# Mutating a nanobody against a DUF4177 protein

The target was a DUF4177 domain-containing protein from Bacillota, possibly a single domain of a longer chain. Its binding site spanned a helix and neighbouring strand residues, mixing hydrophobic and charged side chains.

Target sequence: MYKTIVVKYSPKAKEMAARIEDVANQMEQEGFELVSCSITPSSKGILVFRQIKTPQPTEVCEHEKG

Starting nanobody: DVQLVESGGGLVQAGGSLRVSCAASGRSVSTINMGWFRQAPGKEREFVAAIISSDGRTYYADSVKGRFTISRDSAKNTVYLQMNSLKPEDTAVYYCAALIIVELGDGAIQPNPLYWGQGTQVTVSS

Folding the sequences together gives this model.
């Protein structure tokens, strides 16, 4: 599963980088990895995430819907 | 994986109060940012309030500041929106959401919903 997040423009490159990093870390906690980051002509960041599905040894027979 | 179920909506008189609840499952409300949105007939869904998971800091849309309060109860895994001094323009379907939040550095946030509830109707009569 893919998810996208648009990050608003900041005129400071360090601030844009911090926003991108913060979003990526939040998404990682939700089981998503960042797979692409693009900048639009209006200088917004488009972050593309993929959900990581890994076989978990302890939850193989997990009841669905958490 | 995360399921959000709103409840507590209904009909209320202008000037009155109402509390809506969002029961979460599959994730603790203390580990993910949570928020409320609303959608009035013919309008786009708009941000109402958010609570930051790490420190409990809250953010509100200007139209509800001073009247609405977001809170959470980790023991019940539930997020609340207390709505006071209700106006007819508060009439909407209220949605709970789990959020990815960008802080914009000026007391504002960019909320990015990741999971949505089904919504609960709040109707404020004049």
């Amino acid at each position: 599963m893919y998810k996208t997040i648009v990050v608003k423009y900041s005129p400071k490159a360090k601030e844009m980088a911090a926003r991108i990093e913060d979003v990526a870390n939040q998404m990682e906690q939700e089981g998503f990895e960042l797979v692409s980051c693009s900048i639009t002509p209006s200088s917004k960041g488009i972050l593309v995430f993929r959900q990581i599905k890994t076989p978990q040894p302890t939850e193989v027979c997990e009841h669905e819907k958490g | 994986d995360v399921q959000l179920v709103e409840s507590g909506g209904g009909l209320v008189q202008a000037g009155g109060s109402l509390r809506v609840s969002c029961a979460a499952s599959g994730r603790s409300v203390s580990t993910i940012n949570m928020g409320w949105f609303r959608q009035a007939p013919g309008k786009e869904r708009e941000f109402v309030a958010a609570i930051i998971s790490s420190d409990g800091r809250t953010y509100y849309a200007d139209s509800v500041k001073g009247r609405f309060t977001i809170s959470r109860d980790s023991a019940k895994n539930t997020v609340y929106l207390q709505m006071n001094s209700l106006k007819p323009e508060d009439t909407a379907v209220y949605y709970c959401a789990a959020l990815i939040i960008v802080e914009l550095g000026d007391g504002a946030i960019q909320p990015n919903p990741l999971y949505w509830g089904q919504g609960t109707q709040v109707t404020v009569s004049s």

Structures and effects on binding alike came from computation, not from experiment. Residues are numbered sequentially along each chain, not by an antibody scheme. Every mutation was in the nanobody, in its binding loops CDR1, CDR2 and CDR3, and each step was made on the best design so far and compared with it.

## 1. Ile52 to Val, Ser54 to Arg, Gln110 to Glu

Ile52 and Ser54, in CDR2, had no steady contact with the target. Gln110, in CDR3, hydrogen-bonded to the backbone of target Val6 and Lys8 and rested against Lys8. Introducing the three mutations lowered predicted binding.

Val52 and Arg54 made no steady contact either. Glu110 kept the Lys8 contacts but lost the Val6 bond, perhaps because a carboxylate, unlike an amide, cannot donate a hydrogen bond.

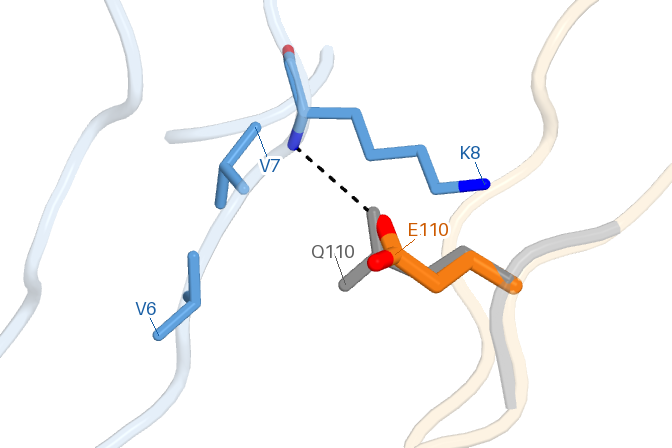
Gln110 to Glu beside target Val6, Val7 and Lys8, with the old side chain gray, the new one orange and target residues blue. Here and below, any dashes link polar atoms that lie close in one sampled model; the text counts only contacts that most of the models share.

## 2. Ile101 to Ala

Ile101, in CDR3, hydrogen-bonded through its backbone to target Gln26. In the model, its mutation to alanine was a loss for binding.

Ala101 made the same bond, so the contacts did not explain the result. The larger, branched side chain may have supported the loop's shape.

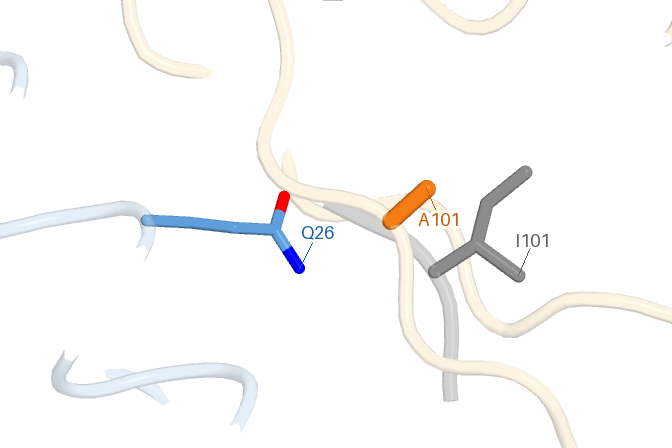
Ile101 to Ala beside target Gln26.

## 3. Ile32 to Leu, Leu104 to Ser

Ile32, in CDR1, lay against target Glu30, while Leu104, in CDR3, brushed target Lys8, Glu15 and Arg19. The prediction placed this variant below the best design so far.

Leu32 only grazed Glu30, and Ser104 kept just a faint contact with Arg19. Looser packing at either position could have been responsible.

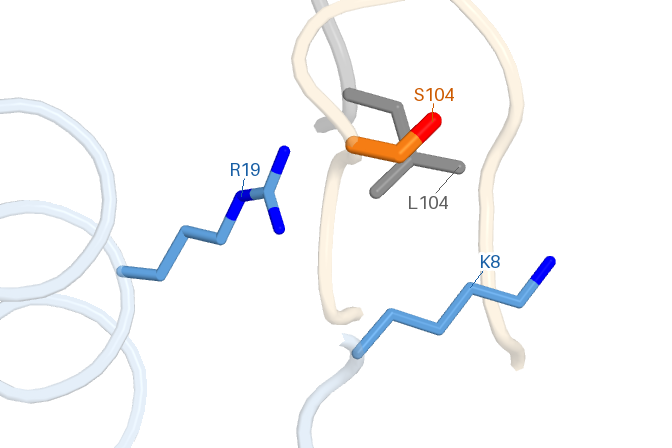
Leu104 to Ser beside target Lys8 and Arg19.

## 4. Ile100 to Phe

Ile100, in CDR3, nestled among target Ile5, Val23, Gln26 and Met27. The computed consequence of phenylalanine here was greatly weakened binding.

The variant could not be placed reliably on the target. This largely hydrophobic patch probably had too little room for a rigid aromatic ring.

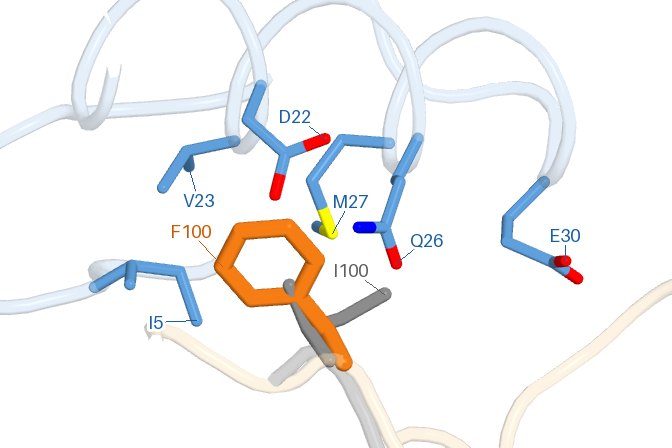
Ile100 to Phe among target Ile5, Asp22, Val23, Gln26, Met27 and Glu30.

## 5. Glu103 to Phe, Ala108 to Ser

Within CDR3, Glu103 lightly touched target Arg19, and Ala108 had no steady partner. The variant was predicted to bind better, and both mutations were carried forward.

Phe103 grazed Arg19 and Asp22, Ser108 stayed clear, and the nanobody's Val102 gained contact with target Val7. The loop may have settled more closely, or benefited from losing a negative charge near Asp22, but neither mutation was tested alone.

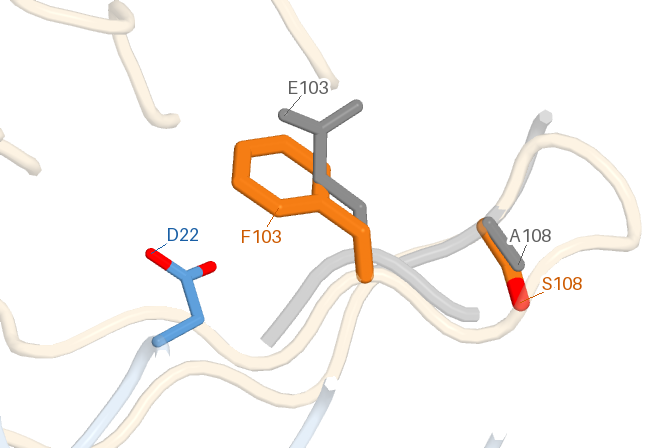
Glu103 to Phe and Ala108 to Ser, with target Asp22.

## 6. Leu114 to Val

Leu114, late in CDR3, sat against target Lys3, Met27, Glu30 and Phe32. Introducing valine sharply lowered predicted binding.

No dependable model of the complex emerged. Valine is also hydrophobic, but it is shorter and branches nearer the backbone, so it probably could not fill the space between these helix and strand residues.

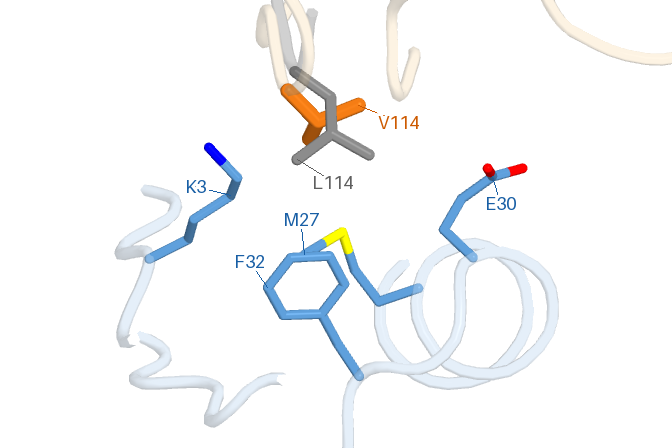
Leu114 to Val among target Lys3, Met27, Glu30 and Phe32.

## 7. Gln110 to Ser, Leu114 to Ala, Tyr115 to Gly

Gln110 bonded to the target backbone at Val6 and Lys8, Leu114 lay by Met27 and Phe32, and neighbouring Tyr115 skimmed Glu30 and Phe32. Shortening all three was a large modelled loss for binding.

The nanobody's position became uncertain. Given step 6, truncating Leu114 may have been enough, although the other mutations could have contributed.

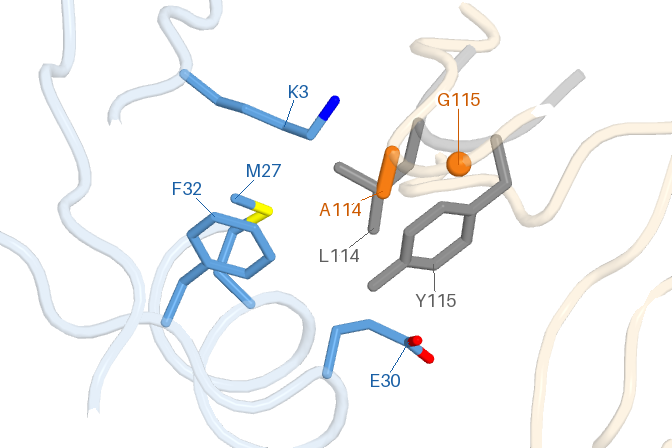
Leu114 to Ala and Tyr115 to Gly near target Lys3, Met27, Glu30 and Phe32.

## 8. Leu104 to Tyr

Leu104 now rested on target Lys8 and hydrogen-bonded through its backbone to Arg19. The prediction placed the tyrosine variant above the best design so far, and it was kept.

Tyr104 lay against both Lys8 and Arg19 and hydrogen-bonded to the Lys8 backbone. Its ring suited those long side chains, while its hydroxyl offered a polar tip. These gains apparently outweighed Gln110 losing its Lys8 contacts and Ile100 losing contact with target Val23.

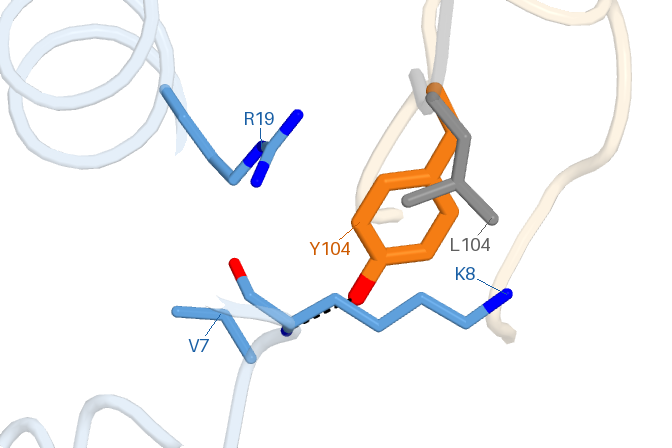
Leu104 to Tyr beside target Val7, Lys8 and Arg19.

## 9. Ile32 to Asn, Val102 to Tyr, Tyr115 to Asn

Ile32 leaned on target Glu30, Val102 fitted against Val7 and Arg19, and Tyr115 brushed Glu30 and Phe32. The computed consequence of the three mutations was much weaker binding.

The model gave no trustworthy arrangement to inspect. Crowding by tyrosine in valine's small space was plausible, but could not be separated from the effects of the asparagines.

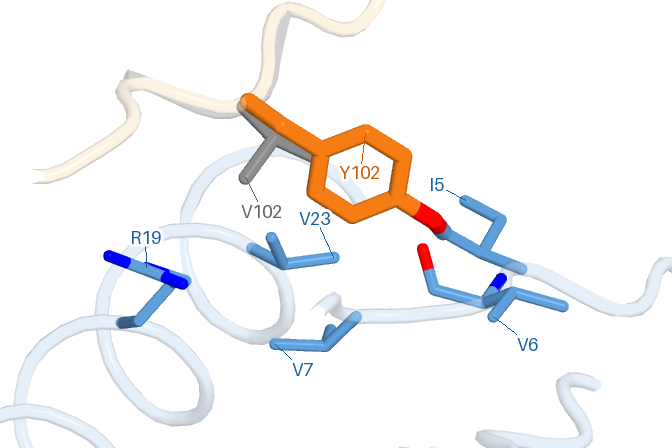
Val102 to Tyr near target Ile5, Val6, Val7, Arg19 and Val23.

## 10. Arg27 to Val, Gln110 to Gly

Arg27, in CDR1, formed a salt bridge with target Glu30 and a hydrogen bond to the Gln29 backbone. Gln110 bonded to the Val6 backbone. The variant was predicted to bind worse and was dropped.

Val27 only grazed Glu30, and Gly110 had no steady contact. Val102 gained contact with target Val23, which apparently did not make up for the lost polar interactions.

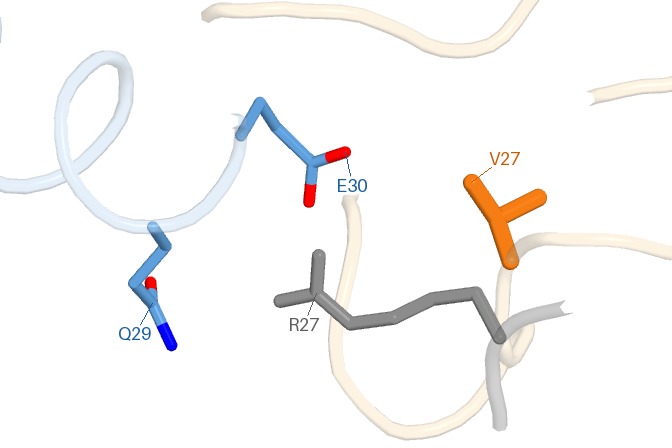
Arg27 to Val beside target Gln29 and Glu30.

## 11. Phe103 to Glu, Tyr104 to Leu

Phe103 skimmed target Arg19, Asp22 and Gln26, while Tyr104 lay against Lys8 and Arg19 and bonded to the Lys8 backbone. Reintroducing the starting residues lowered predicted binding.

Glu103 only brushed Arg19, and Leu104 resumed its earlier contacts. Ile100 regained Val23 and Gln110 regained its bond to Lys8. The trade of step 8 was thus largely reversed, consistent with tyrosine offering the better arrangement.

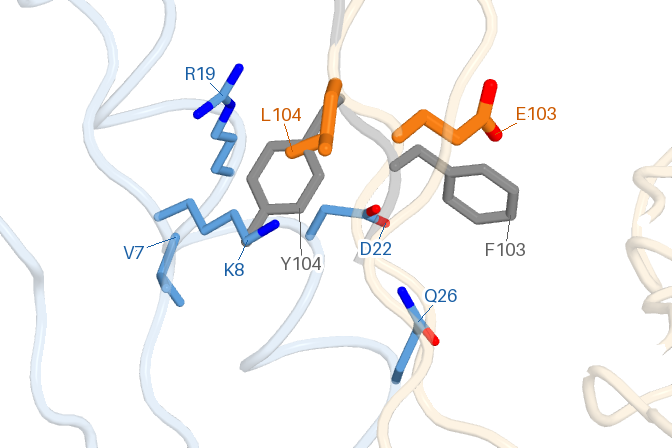
Tyr104 to Leu and Phe103 to Glu near target Val7, Lys8, Arg19, Asp22 and Gln26.

## 12. Ile101 to Leu, Asn112 to Leu, Tyr115 to Pro

Ile101 made its backbone bond to target Gln26, Asn112 in CDR3 rested on Ile5, and Tyr115 lightly touched Glu30 and Phe32. In the model, this combination was a heavy loss for binding.

No reliable complex was obtained. Proline restricts the backbone and may have displaced the adjacent Leu114, though either new leucine could also have disturbed the loop.

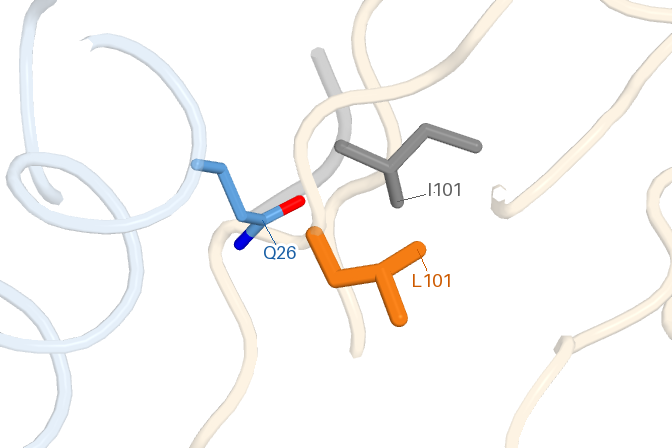
Ile101 to Leu beside target Gln26.

## 13. Ile101 to Phe, Tyr104 to Asp, Gln110 to Phe

The three original residues hydrogen-bonded to target Gln26, the Lys8 backbone and the Val6 backbone, respectively. The prediction placed the variant far below the best design so far.

Its placement on the target was unresolved. Phenylalanine at 110 could not offer glutamine's side-chain bond, and aspartate lacked tyrosine's ring, but no single cause could be identified.

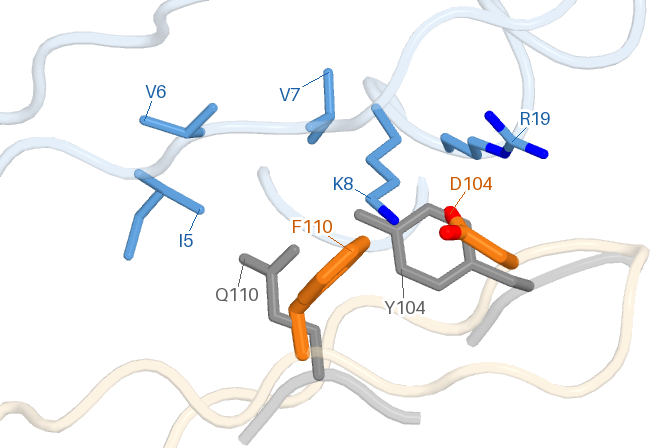
Tyr104 to Asp and Gln110 to Phe near target Ile5, Val6, Val7, Lys8 and Arg19.

## 14. Arg27 to Lys, Tyr104 to Phe

Arg27 engaged target Glu30 and the Gln29 backbone, and Tyr104 combined packing against Lys8 and Arg19 with its bond to the Lys8 backbone. The computed consequence of these conservative mutations was greatly weakened binding.

Lys27 kept the salt bridge and Phe104 kept the packing, but each lost its hydrogen bond to the target backbone. New bonds from Gln110 to Lys8 and from Leu114 to Lys3 did not compensate. This suggested that the guanidinium group, the hydroxyl or both mattered beyond simple charge and bulk.

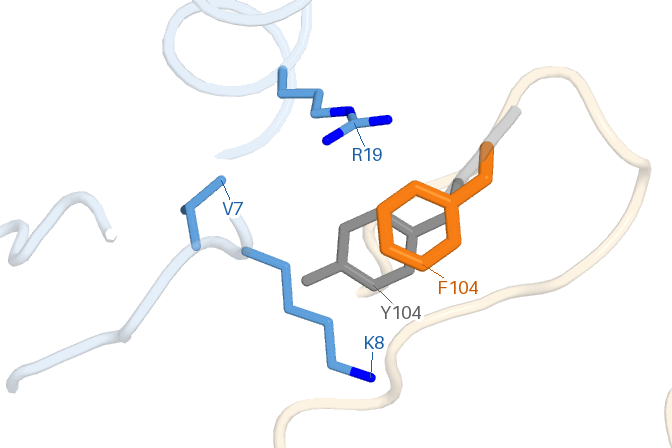
Tyr104 to Phe beside target Val7, Lys8 and Arg19.

## 15. Ile32 to Arg, Ser53 to Ala, Ser54 to Arg

Ile32 lay against target Glu30, while the two CDR2 serines had no steady contact. The variant was predicted to bind better, and all three mutations were carried forward.

Arg32 kept the packing against Glu30 and added a salt bridge to it. Arg54 formed a salt bridge with target Asp22, and Ala53 stayed clear. Pairing with the helix's acidic side chains probably helped, although the credit could not be divided. Arg54 had found no partner in step 1, so its contact seemed to depend on the surrounding sequence.

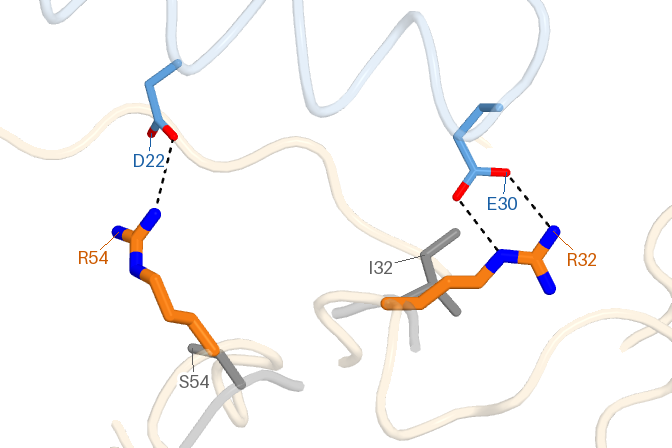
Ile32 to Arg and Ser54 to Arg with target Asp22 and Glu30.

## 16. Arg32 to Ser, Ile100 to Thr, Tyr104 to Leu

Arg32 paired with target Glu30, Ile100 sat against Ile5, Gln26 and Met27, and Tyr104 engaged Lys8 and Arg19. Introducing these mutations steeply lowered predicted binding.

The model could not settle on a bound position. Removing a charge, putting a polar group in a hydrophobic patch and losing the tyrosine may all have contributed.

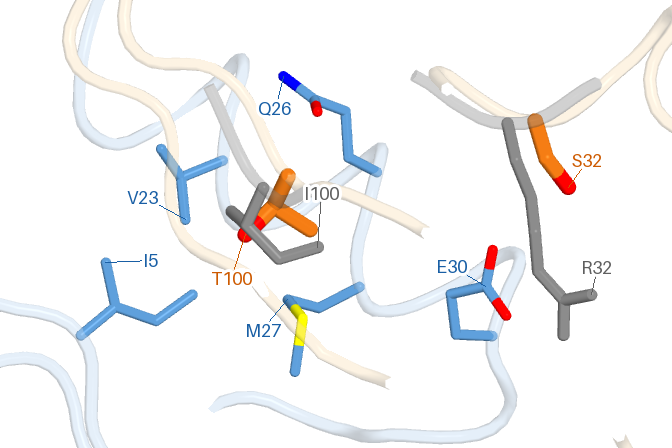
Ile100 to Thr and Arg32 to Ser near target Ile5, Val23, Gln26, Met27 and Glu30.

## 17. Arg32 to Ile, Tyr104 to Leu, Gln110 to Glu

Arg32 formed its salt bridge with target Glu30, while Tyr104 and Gln110 bonded to the backbone at Lys8 and Val6. Replacing them was a large modelled loss for binding.

Ile32 still touched Glu30, without the charge pairing, and Leu104 lay only against Lys8. Glu110 contacted Lys8 and bonded to its backbone but, as in step 1, missed Val6. The losses probably accumulated.

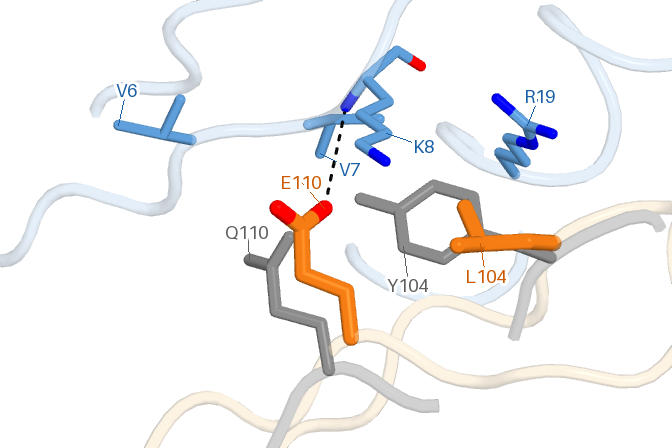
Tyr104 to Leu and Gln110 to Glu near target Val6, Val7, Lys8 and Arg19.

## 18. Tyr104 to Asp

Tyr104 lay against target Lys8 and Arg19, both positively charged, and bonded to the Lys8 backbone. The prediction placed the aspartate variant below the best design so far.

Asp104 touched Lys8 and formed a salt bridge with it, but lost the backbone bond and the Arg19 packing. An exposed charge pair was apparently worth less than tyrosine's reach and surface.

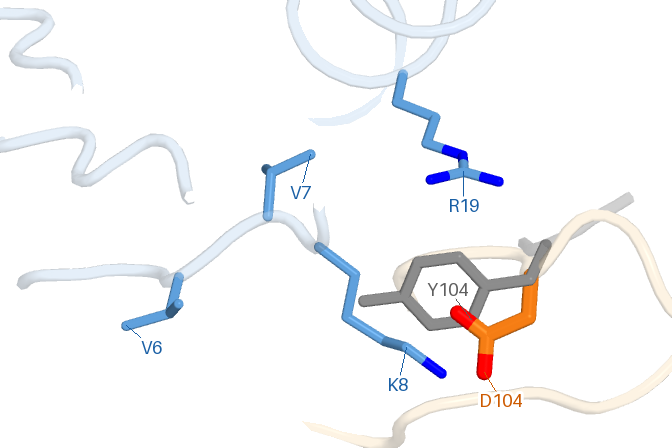
Tyr104 to Asp near target Val6, Val7, Lys8 and Arg19.

## 19. Gln110 to Asn

Gln110 hydrogen-bonded to the backbone of target Val6. The computed consequence of asparagine here was weakened binding.

Asn110 only grazed Val6. It carried the same amide on a side chain one carbon shorter, probably too short to make the bond.

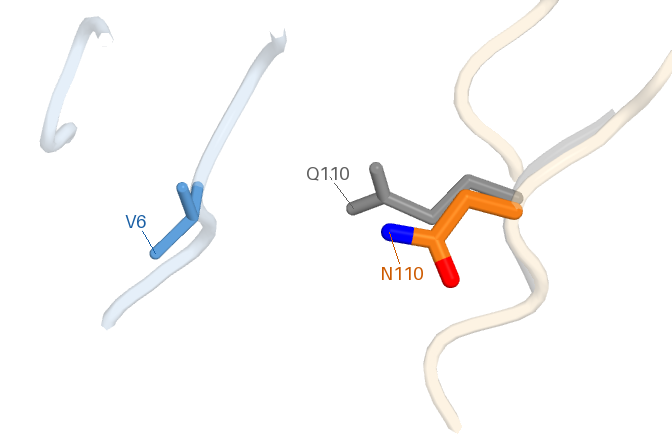
Gln110 to Asn beside target Val6, with the old nanobody laid onto the new pose.

## The resulting design

The best design overall came from step 15. It differed from the start at Arg32, Ala53, Arg54, Phe103, Tyr104 and Ser108. It was predicted to bind far better than the starting nanobody, and its interface was modelled with confidence.

Final nanobody: DVQLVESGGGLVQAGGSLRVSCAASGRSVSTRNMGWFRQAPGKEREFVAAIIARDGRTYYADSVKGRFTISRDSAKNTVYLQMNSLKPEDTAVYYCAALIIVFYGDGSIQPNPLYWGQGTQVTVSS

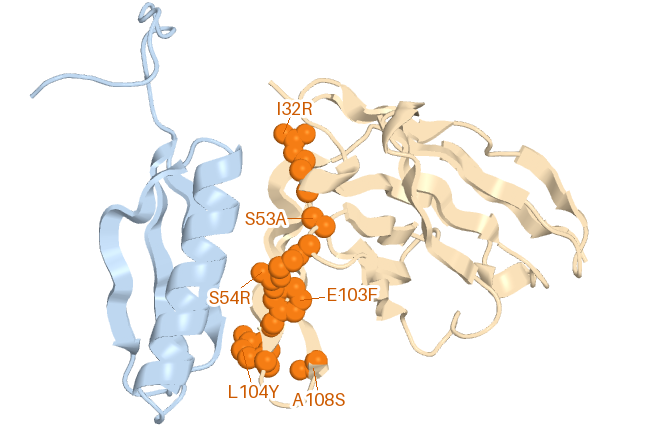
The final complex, with the target pale blue, the nanobody pale orange and the side chains that differ from the start as orange spheres.

## What the predictions favored against this target

The predictions favored closely fitted aliphatic side chains in CDR3: Ile100 against target Ile5, Gln26 and Met27, and Leu114 against target Lys3, Met27, Glu30 and Phe32. Val102 lay against target Val7 and Arg19, while Asn33 and the backbone of Ile101 bonded to target Gln26.

Along the target's strand, they favored polar groups able to reach the backbone: Gln110 for Val6, and Tyr104 for Lys8, with its ring also meeting Arg19. Along the helix, they favored arginines, at 27 and 32 for target Glu30 and at 54 for Asp22, although those mutations were only tested in combination.

The clearest changes to avoid were an aromatic ring at 100 and a shorter side chain at 101, 110 or 114. At 104, neither leucine's hydrophobicity nor aspartate's complementary charge matched tyrosine in predicted binding.